RsfS is a bacterial ribosomal silencing factor that keeps the two ribosomal subunits from joining. The site addressed here comprised a largely hydrophobic stretch of strands, an adjoining helical segment rich in aromatic and leucine side chains, and surrounding loops bearing several aspartates.

The target sequence was: MSKDLPQELAPFFDALGQRKARGLVGLDVRGISSVADFMVICSGLSNRQAAAMAEHVERHMKKRKQKALGVEGKTEGQWVLLDYDDVIVHIFHDAARDFYDLEGLWADAKRYYPKGRPEEQEGEDE

The starting design, a 64-residue minibinder, was: MELRYLSYEEQREELNRELDELREAARAAGFSPREVRRLAVKAFYEILQYFPELRAEAEEAARR

Predicted structure:
């Protein structure tokens, strides 16, 4: 099927992969959401990790000469939103991700995953 | 706000409608296109804070 990652998502997948983001997925929300073309969703194990991942994304994108147009929720780390215009990045504390269920809201969106890494979303020993 | 008993598709449709109304009002008030976008994304974030609570309240009410 499609294995090509949209160019708009690549730098975010790179940055978040460097920080071992959990459950990293990209959604094509064109025609579905009125605020962006793509959403990137992932989680961290704690509020502090989610905030740190957001800061890493900001540093990574700054080296690419792009600054977020807006940032919401970074201090609390429950749900951090980074607005990069065509792409909005959502970094959740792991427990909050299911509570807000953004993925359910756009269940019909085409999804993109990092190459070679779908198993980290499941297969946990518990 | 009438999200209490809506399906996800209906919630999404209502969200988009609310954001469209906000953009229209902001444009009429003279905000630039960039400002209109920032207001819409901030509203998007704030509105979605309430979706899980509205679902939980509806489920509790239905059990009673």
């Amino acid at each position: 099927m499609s294995k090509d990652l949209p160019q708009e998502l690549a730098p975010f997948f790179d940055a978040l992969g460097q920080r071992k983001a959990r459950g990293l997925v990209g959604l094509d929300v064109r025609g579905i959401s009125s605020v962006a073309d793509f959403m990137v969703i992932c989680s961290g194990l704690s509020n502090r990790q989610a905030a740190a991942m957001a800061e890493h994304v900001e540093r990574h994108m700054k080296k690419r000469k792009q600054k977020a147009l807006g940032v919401e929720g970074k201090t609390e780390g429950q749900w951090v939103l980074l607005d990069y215009d065509d792409v909005i990045v959502h970094i959740f504390h792991d427990a909050a991700r299911d509570f807000y269920d953004l993925e359910g809201l756009w269940a019909d969106a085409k999804r993109y995953y990092p190459k070679g890494r779908p198993e980290e979303q499941e297969g946990e020993d518990e | 706000m009438e999200l209490r008993y809506l399906s996800y598709e209906e919630q999404r449709e209502e969200l988009n409608r609310e954001l469209d109304e906000l953009r229209e009002a902001a444009r009429a008030a003279g905000f630039s296109p960039r400002e209109v976008r920032r207001l819409a994304v901030k509203a998007f974030y704030e509105i979605l804070q309430y979706f899980p609570e509205l679902r939980a309240e509806a489920e509790e009410a239905a059990r009673r």

The binder's second helix lay across the strands, while its first met the target around Ser34 and Trp106. Each mutant was made from the best design so far, termed the template. Every structure, and every gain, loss or lack of effect, was estimated by computation rather than measured.

The first mutant, combining p.Asn16Ile and p.Gln49Ile, was predicted to bind the target less well. Binder Asn16 had hydrogen-bonded to target Ser34 and the Ile32 backbone, whereas isoleucine found no lasting partner. At position 49, isoleucine rested against target Trp79 and Tyr100 but lacked glutamine's hydrogen bond to the latter. Losing these polar links plausibly caused the decline, and the starting design remained the template.

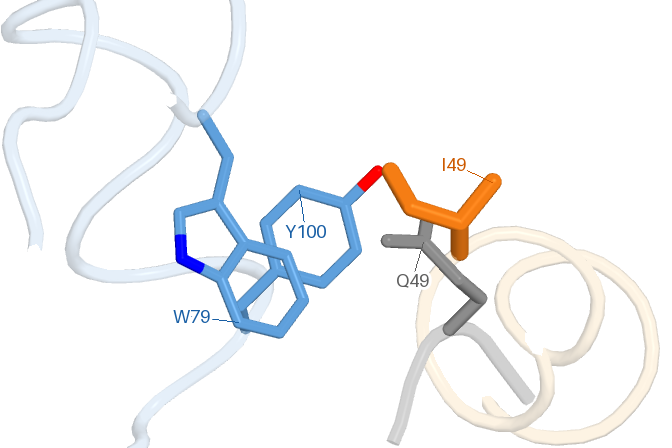
The p.Gln49Ile swap beside target Trp79 and Tyr100, with the old side chain in gray, the new in orange and target residues in blue. Dashes in these pictures mark polar contacts in a single prediction; the text goes by what most predictions agree on, which may be fewer bonds.

What p.Glu9Arg and p.Leu48Ile did together was boost predicted binding, and both were carried forward. Binder position 9 made no stable contact before or after, while Ile48 kept leucine's packing against target Trp79 and Leu105 and added Leu102. Isoleucine may have fitted this hydrophobic patch better, or the charge reversal may have suited an acidic site; the two were not separated.

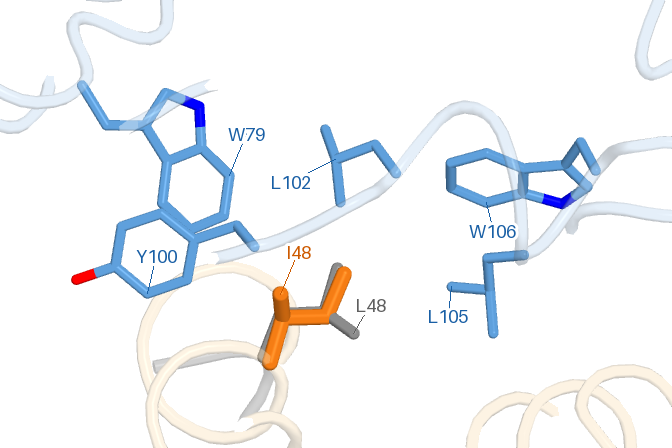
The p.Leu48Ile swap among target Trp79, Tyr100, Leu102, Leu105 and Trp106.

According to the model, p.Arg37Tyr probably lowered affinity sharply. Binder Arg37 had formed salt bridges with target Asp83 and Asp85 and hydrogen bonds to the Val35 and Asp85 backbones. The mutant could not be placed reliably, so its contacts were unknown, but removing a positive charge from this acidic spot was a likely cause.

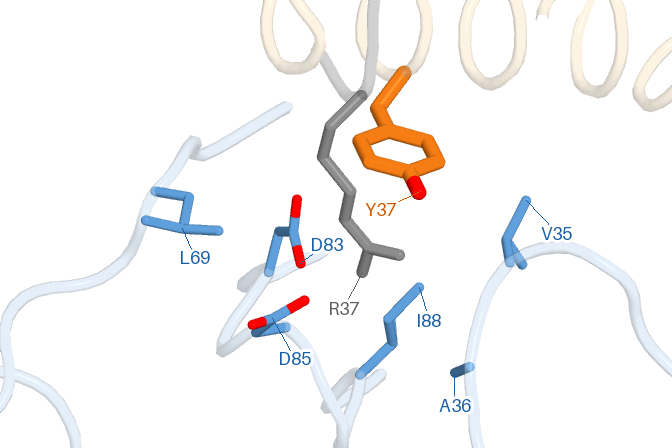
The p.Arg37Tyr swap, overlaid on the template's pose, near target Val35, Asp83 and Asp85.

Introduced into the template, p.Arg37Asp and p.Val41Pro produced a large loss in computed binding. Again no trustworthy arrangement emerged. Aspartate would be expected to repel the carboxylates that arginine had paired with, while proline, replacing a valine that sat against target Leu81, Asp83 and Ile88, could have distorted the second helix. Either might have sufficed.

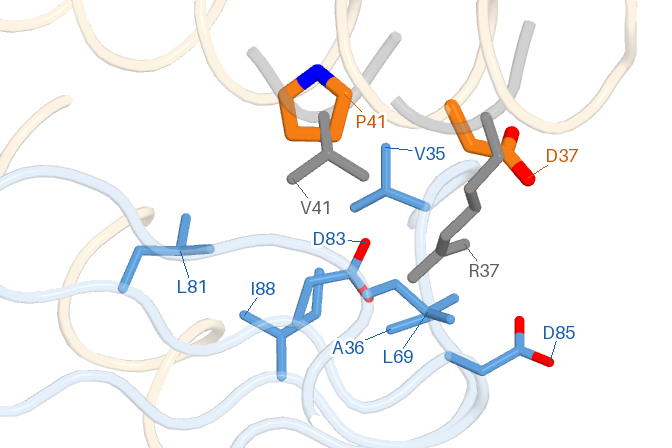
The p.Arg37Asp and p.Val41Pro swaps, overlaid on the template's pose, near target Leu81, Asp83, Asp85 and Ile88.

In the p.Arg34Tyr mutant, the binder's modelled hold on the target was essentially unchanged. Arginine had only grazed target Leu69, whereas tyrosine lay against it and hydrogen-bonded to its backbone. These added contacts brought no evident benefit, and the swap was not kept.

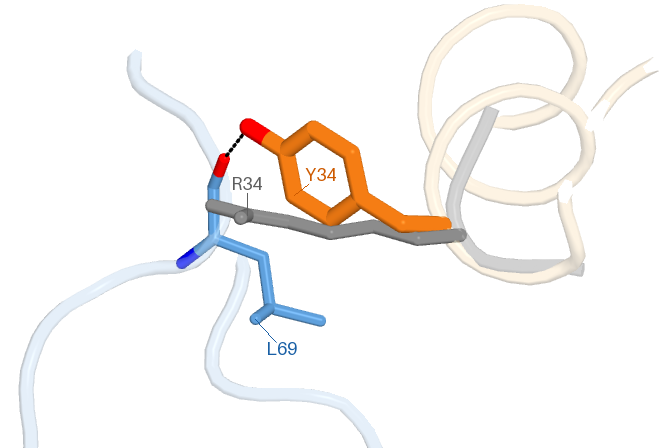
The p.Arg34Tyr swap beside target Leu69.

The p.Pro52Ala mutant was predicted to bind far better and became the template. Alanine touched target Phe99 and Tyr100 just as proline had, so its own contacts did not explain the gain. Proline lacks the amide hydrogen used in helical hydrogen bonding, and its removal may have let the second helix settle more favorably. Elsewhere, binder Leu15 and Ile48 reached target Trp106 and binder Phe44 reached target Trp79, although some contacts lapsed, including that of binder Val41 with target Ile88.

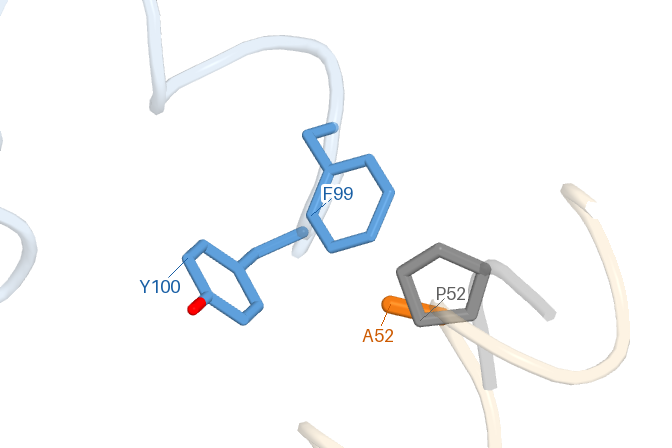
The p.Pro52Ala swap beside target Phe99 and Tyr100.

What p.Ala56Leu did was leave predicted binding much as it was. Both alanine and leucine leaned on target Phe99, and the larger side chain found no further partner. The template kept alanine.

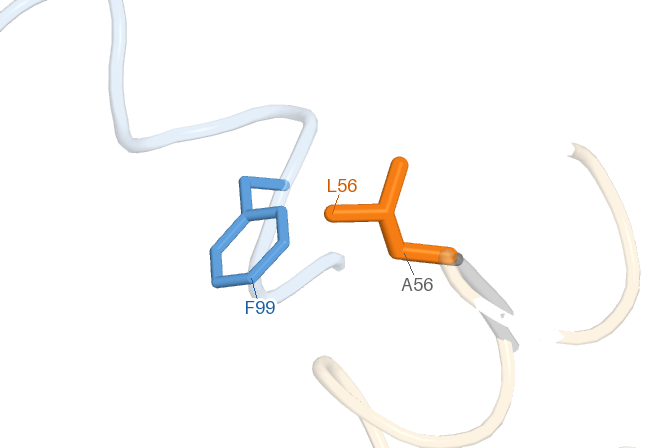
The p.Ala56Leu swap next to target Phe99.

Per the model, p.Ala58Val probably did not alter affinity. Neither side chain engaged the target consistently from this point on the second helix, which fitted the neutral result, and the swap was dropped.

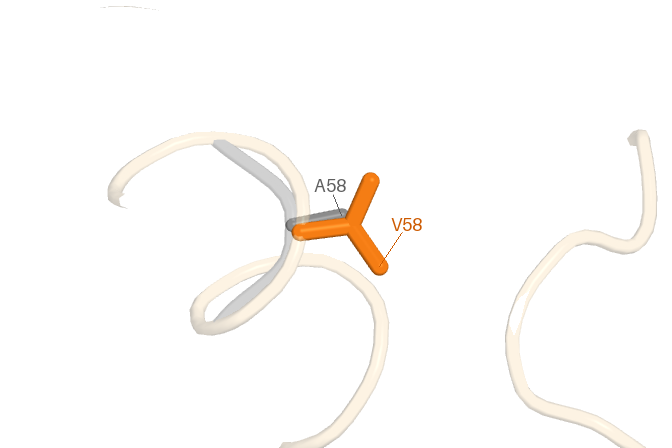
The p.Ala58Val swap, with no target residue near enough to be drawn.

Placed in the template, p.Lys42Arg produced no net change in computed binding. Lysine had rested against target Glu72, and arginine formed a salt bridge with it. Both offered a positive charge to this carboxylate, which may have made them interchangeable, and lysine stayed.

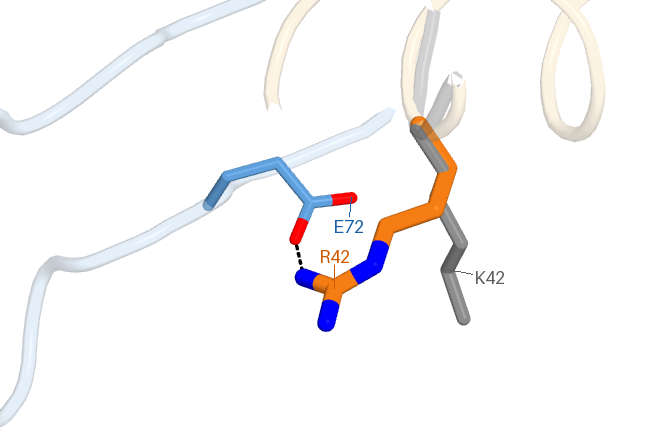
The p.Lys42Arg swap beside target Glu72.

With p.Arg34Tyr and p.Tyr45Val, the binder's predicted grip was about the same. Binder Tyr34 again engaged target Leu69. Binder Tyr45 had covered target Glu72, Trp79 and Leu81 and hydrogen-bonded to the Trp79 backbone, whereas valine retained only the packing against Trp79. New contacts, including a salt bridge from binder Arg38 to target Asp83, may have compensated. Neither swap was retained.

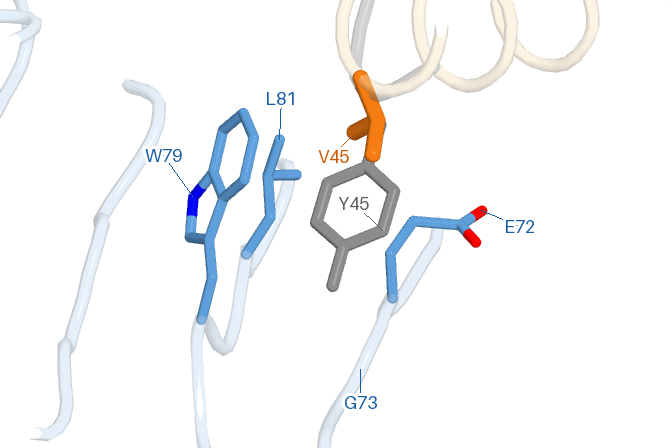
The p.Tyr45Val swap near target Glu72, Gly73, Trp79 and Leu81.

The mutant carrying p.Arg12Val and p.Arg34Tyr was expected to bind about as well as the template. On the first helix, Arg12 had formed a salt bridge with target Asp108, hydrogen-bonded to the Leu105 backbone and lain against Trp106. Valine gave up the polar links but packed against both Leu105 and Trp106, perhaps an even trade, while binder Tyr34 met target Leu69 as before. The template stood.

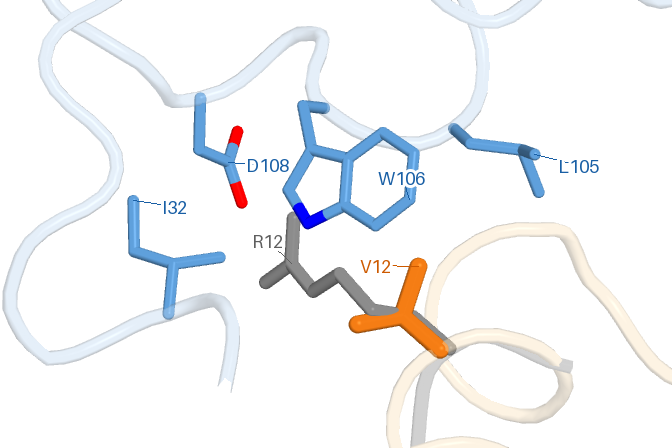
The p.Arg12Val swap of the double mutant, near target Ile32, Leu105, Trp106 and Asp108.

What p.Arg12Val did alone was likewise leave modelled binding as it was. Valine again met target Leu105 and Trp106, indicating that binder Tyr34 had not been masking a penalty and that the salt bridge to target Asp108 was dispensable here. Arginine remained in the template.

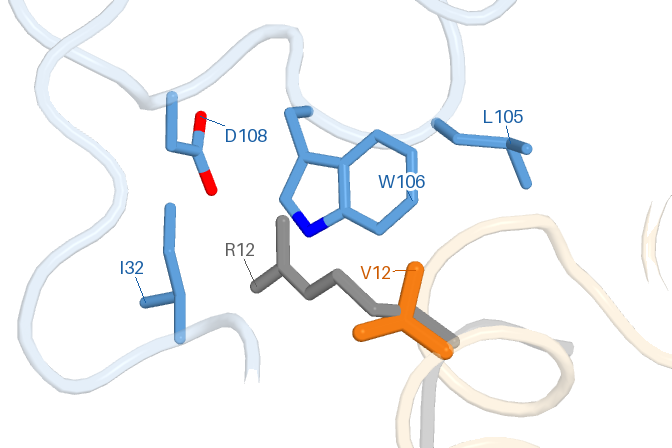
The lone p.Arg12Val swap near target Ile32, Leu105, Trp106 and Asp108.

By the model's estimate, p.Arg37Tyr with p.Gln49Asn probably lowered affinity greatly. Tyrosine preserved the hydrogen bonds to the target's Val35 and Asp85 backbones and packed against Leu69, Asp83 and Asp85, but offered Asp83 a hydrogen bond in place of a salt bridge. Asparagine stayed against target Trp79 and hydrogen-bonded to Tyr100, while binder Leu15 and Ile48 lost touch with target Trp106. Taken with the earlier single swap, this suggested that neutral contacts could not replace the charge at binder position 37.

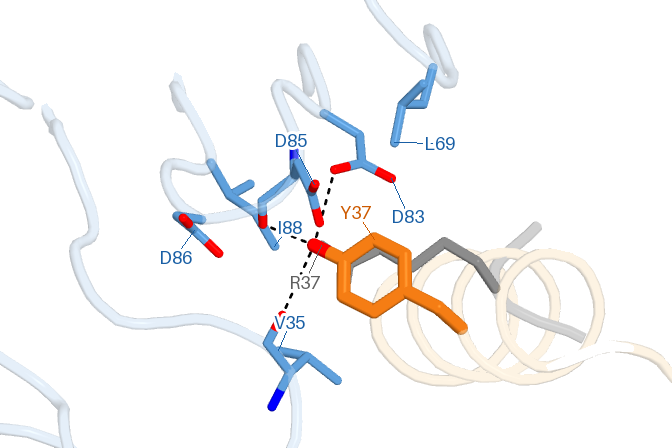
The p.Arg37Tyr swap among target Val35, Leu69, Asp83 and Asp85.

Introduced together, p.Leu15Ile and p.Phe44Tyr produced a loss in predicted binding. Binder Leu15 had rested on target Trp106, whereas isoleucine merely brushed Leu105. At binder position 44, tyrosine kept phenylalanine's contacts with target Val35, Met39, Leu81 and Trp106 but lost Trp79 and His90. A hydroxyl is costly to bury among nonpolar side chains, which may have contributed.

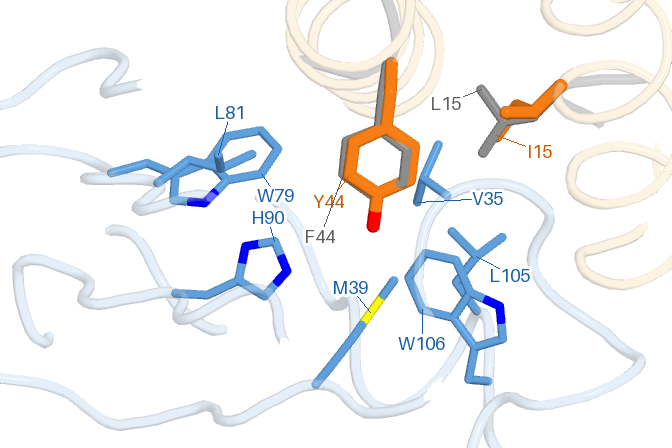
The p.Phe44Tyr and p.Leu15Ile swaps among target Val35, Met39, Trp79, Leu81, His90, Leu105 and Trp106.

In the p.Arg12Tyr mutant, the binder's computed hold was weaker. Tyrosine lay against target Ile32 and Leu105, abandoning arginine's polar links and its contact with Trp106, which binder Leu15 also lost. Since valine had been tolerated without those links, the likelier cause was a bulky ring disturbing the packing around target Trp106.

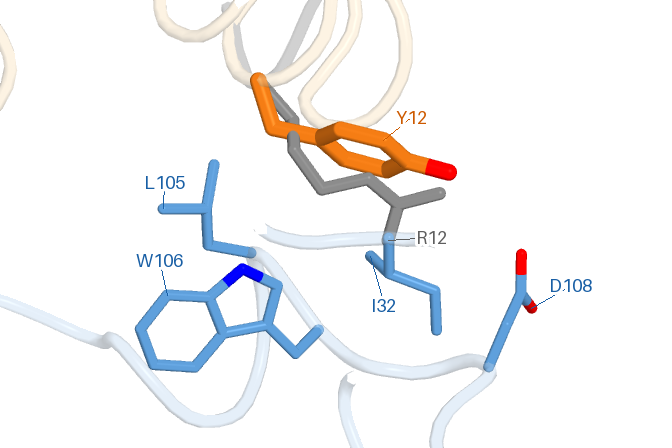
The p.Arg12Tyr swap near target Ile32, Leu105, Trp106 and Asp108.

The mutant pairing p.Leu15Ile with p.Gln49Ile was predicted to bind about equally well and was not kept. Binder Ile15 again only skimmed target Leu105, and binder Ile49 covered target Trp79 and Tyr100 as glutamine had. Their tolerance pointed to p.Phe44Tyr and p.Asn16Ile as the costly partners in earlier pairs, though neither was tested alone. Binder Phe44 also lost target Trp79 and His90 here, so the hydroxyl seemed a better explanation for the Tyr44 result than those missing contacts.

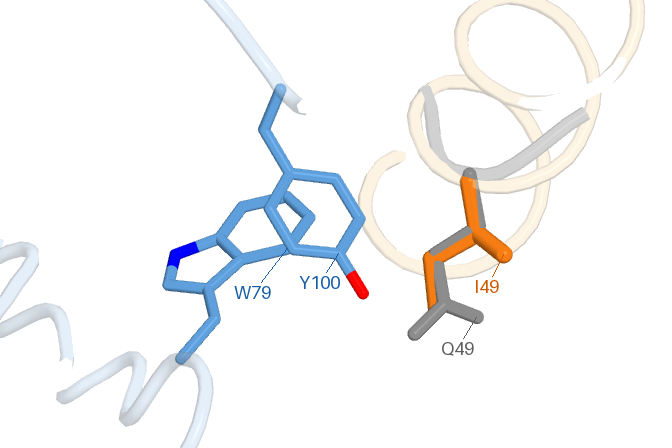
The p.Gln49Ile swap beside target Trp79 and Tyr100.

What p.Glu53Gln did was leave expected binding where it stood. Both side chains made only glancing contact with target Phe99, so the negative charge apparently mattered little at this edge, and glutamate stayed.

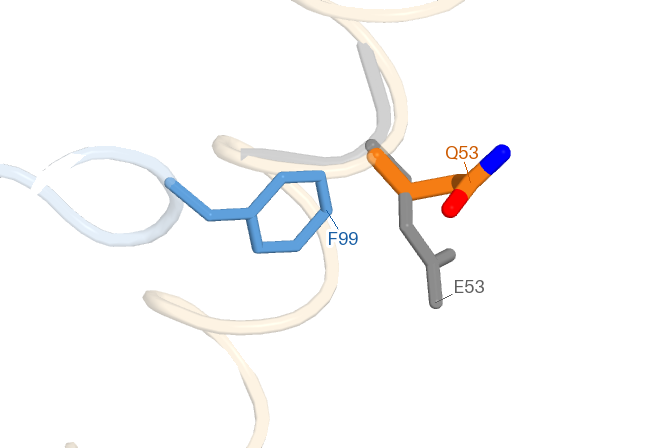
The p.Glu53Gln swap near target Phe99.

According to the model, p.Arg37Leu with p.Ala56Leu probably lowered affinity. Binder Leu37 scarcely reached target Asp85 and made none of arginine's polar interactions, and binder Arg23 lost a hydrogen bond to target Ser34. Binder Leu56 still met target Phe99 and had been neutral alone, so the decline most likely arose from removing the arginine.

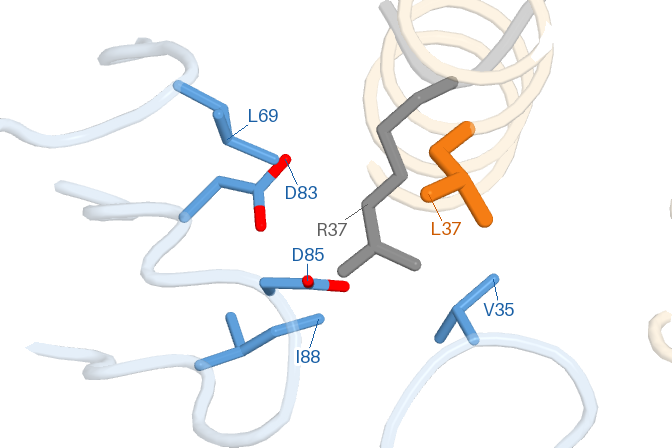
The p.Arg37Leu swap among target Val35, Leu69, Asp83, Asp85 and Ile88.

The best design overall therefore carried p.Glu9Arg, p.Leu48Ile and p.Pro52Ala. It was predicted to bind far better than the starting design, and its interface was modelled with confidence.

Its sequence was: MELRYLSYREQREELNRELDELREAARAAGFSPREVRRLAVKAFYEIIQYFAELRAEAEEAARR

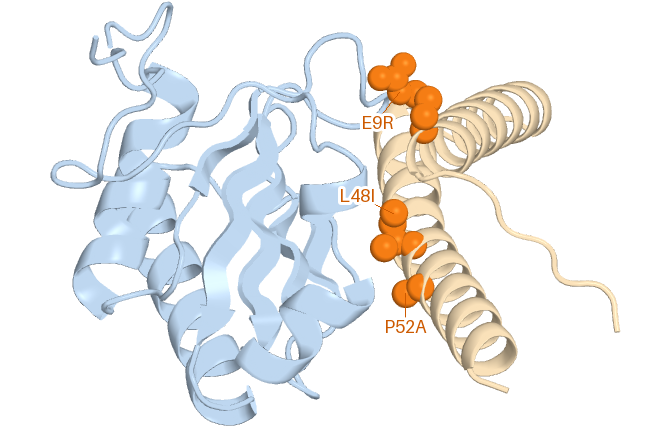
The whole final complex, with the target in pale blue, the binder in pale orange and side chains that differ from the start as orange spheres.

Taken together, the predictions favored a binder with a charged anchor beside a hydrophobic face. The anchor was Arg37, paired with target Asp83 and neighboring backbone groups; every mutant placing tyrosine, leucine or aspartate there fared worse. The hydrophobic face centered on binder Phe44, flanked by the branched aliphatic Val41 and Ile48, and covered target Trp79, Leu81 and Trp106. At binder position 52, facing target Phe99 and Tyr100, the small, helix-favoring alanine was strongly preferred to proline.

On the first helix, the predictions appeared to favor a hydrogen-bonding side chain such as Asn16, which with binder Arg23 engaged target Ser34, and either arginine or valine at position 12 to lie against target Trp106. Binder positions 34, 42, 45, 49, 53, 56 and 58 tolerated some change without reward. The features to avoid were loss of the positive charge at position 37, proline along the contacting stretch of the second helix, tyrosine at position 12 and, less certainly, a hydroxyl on the ring at position 44.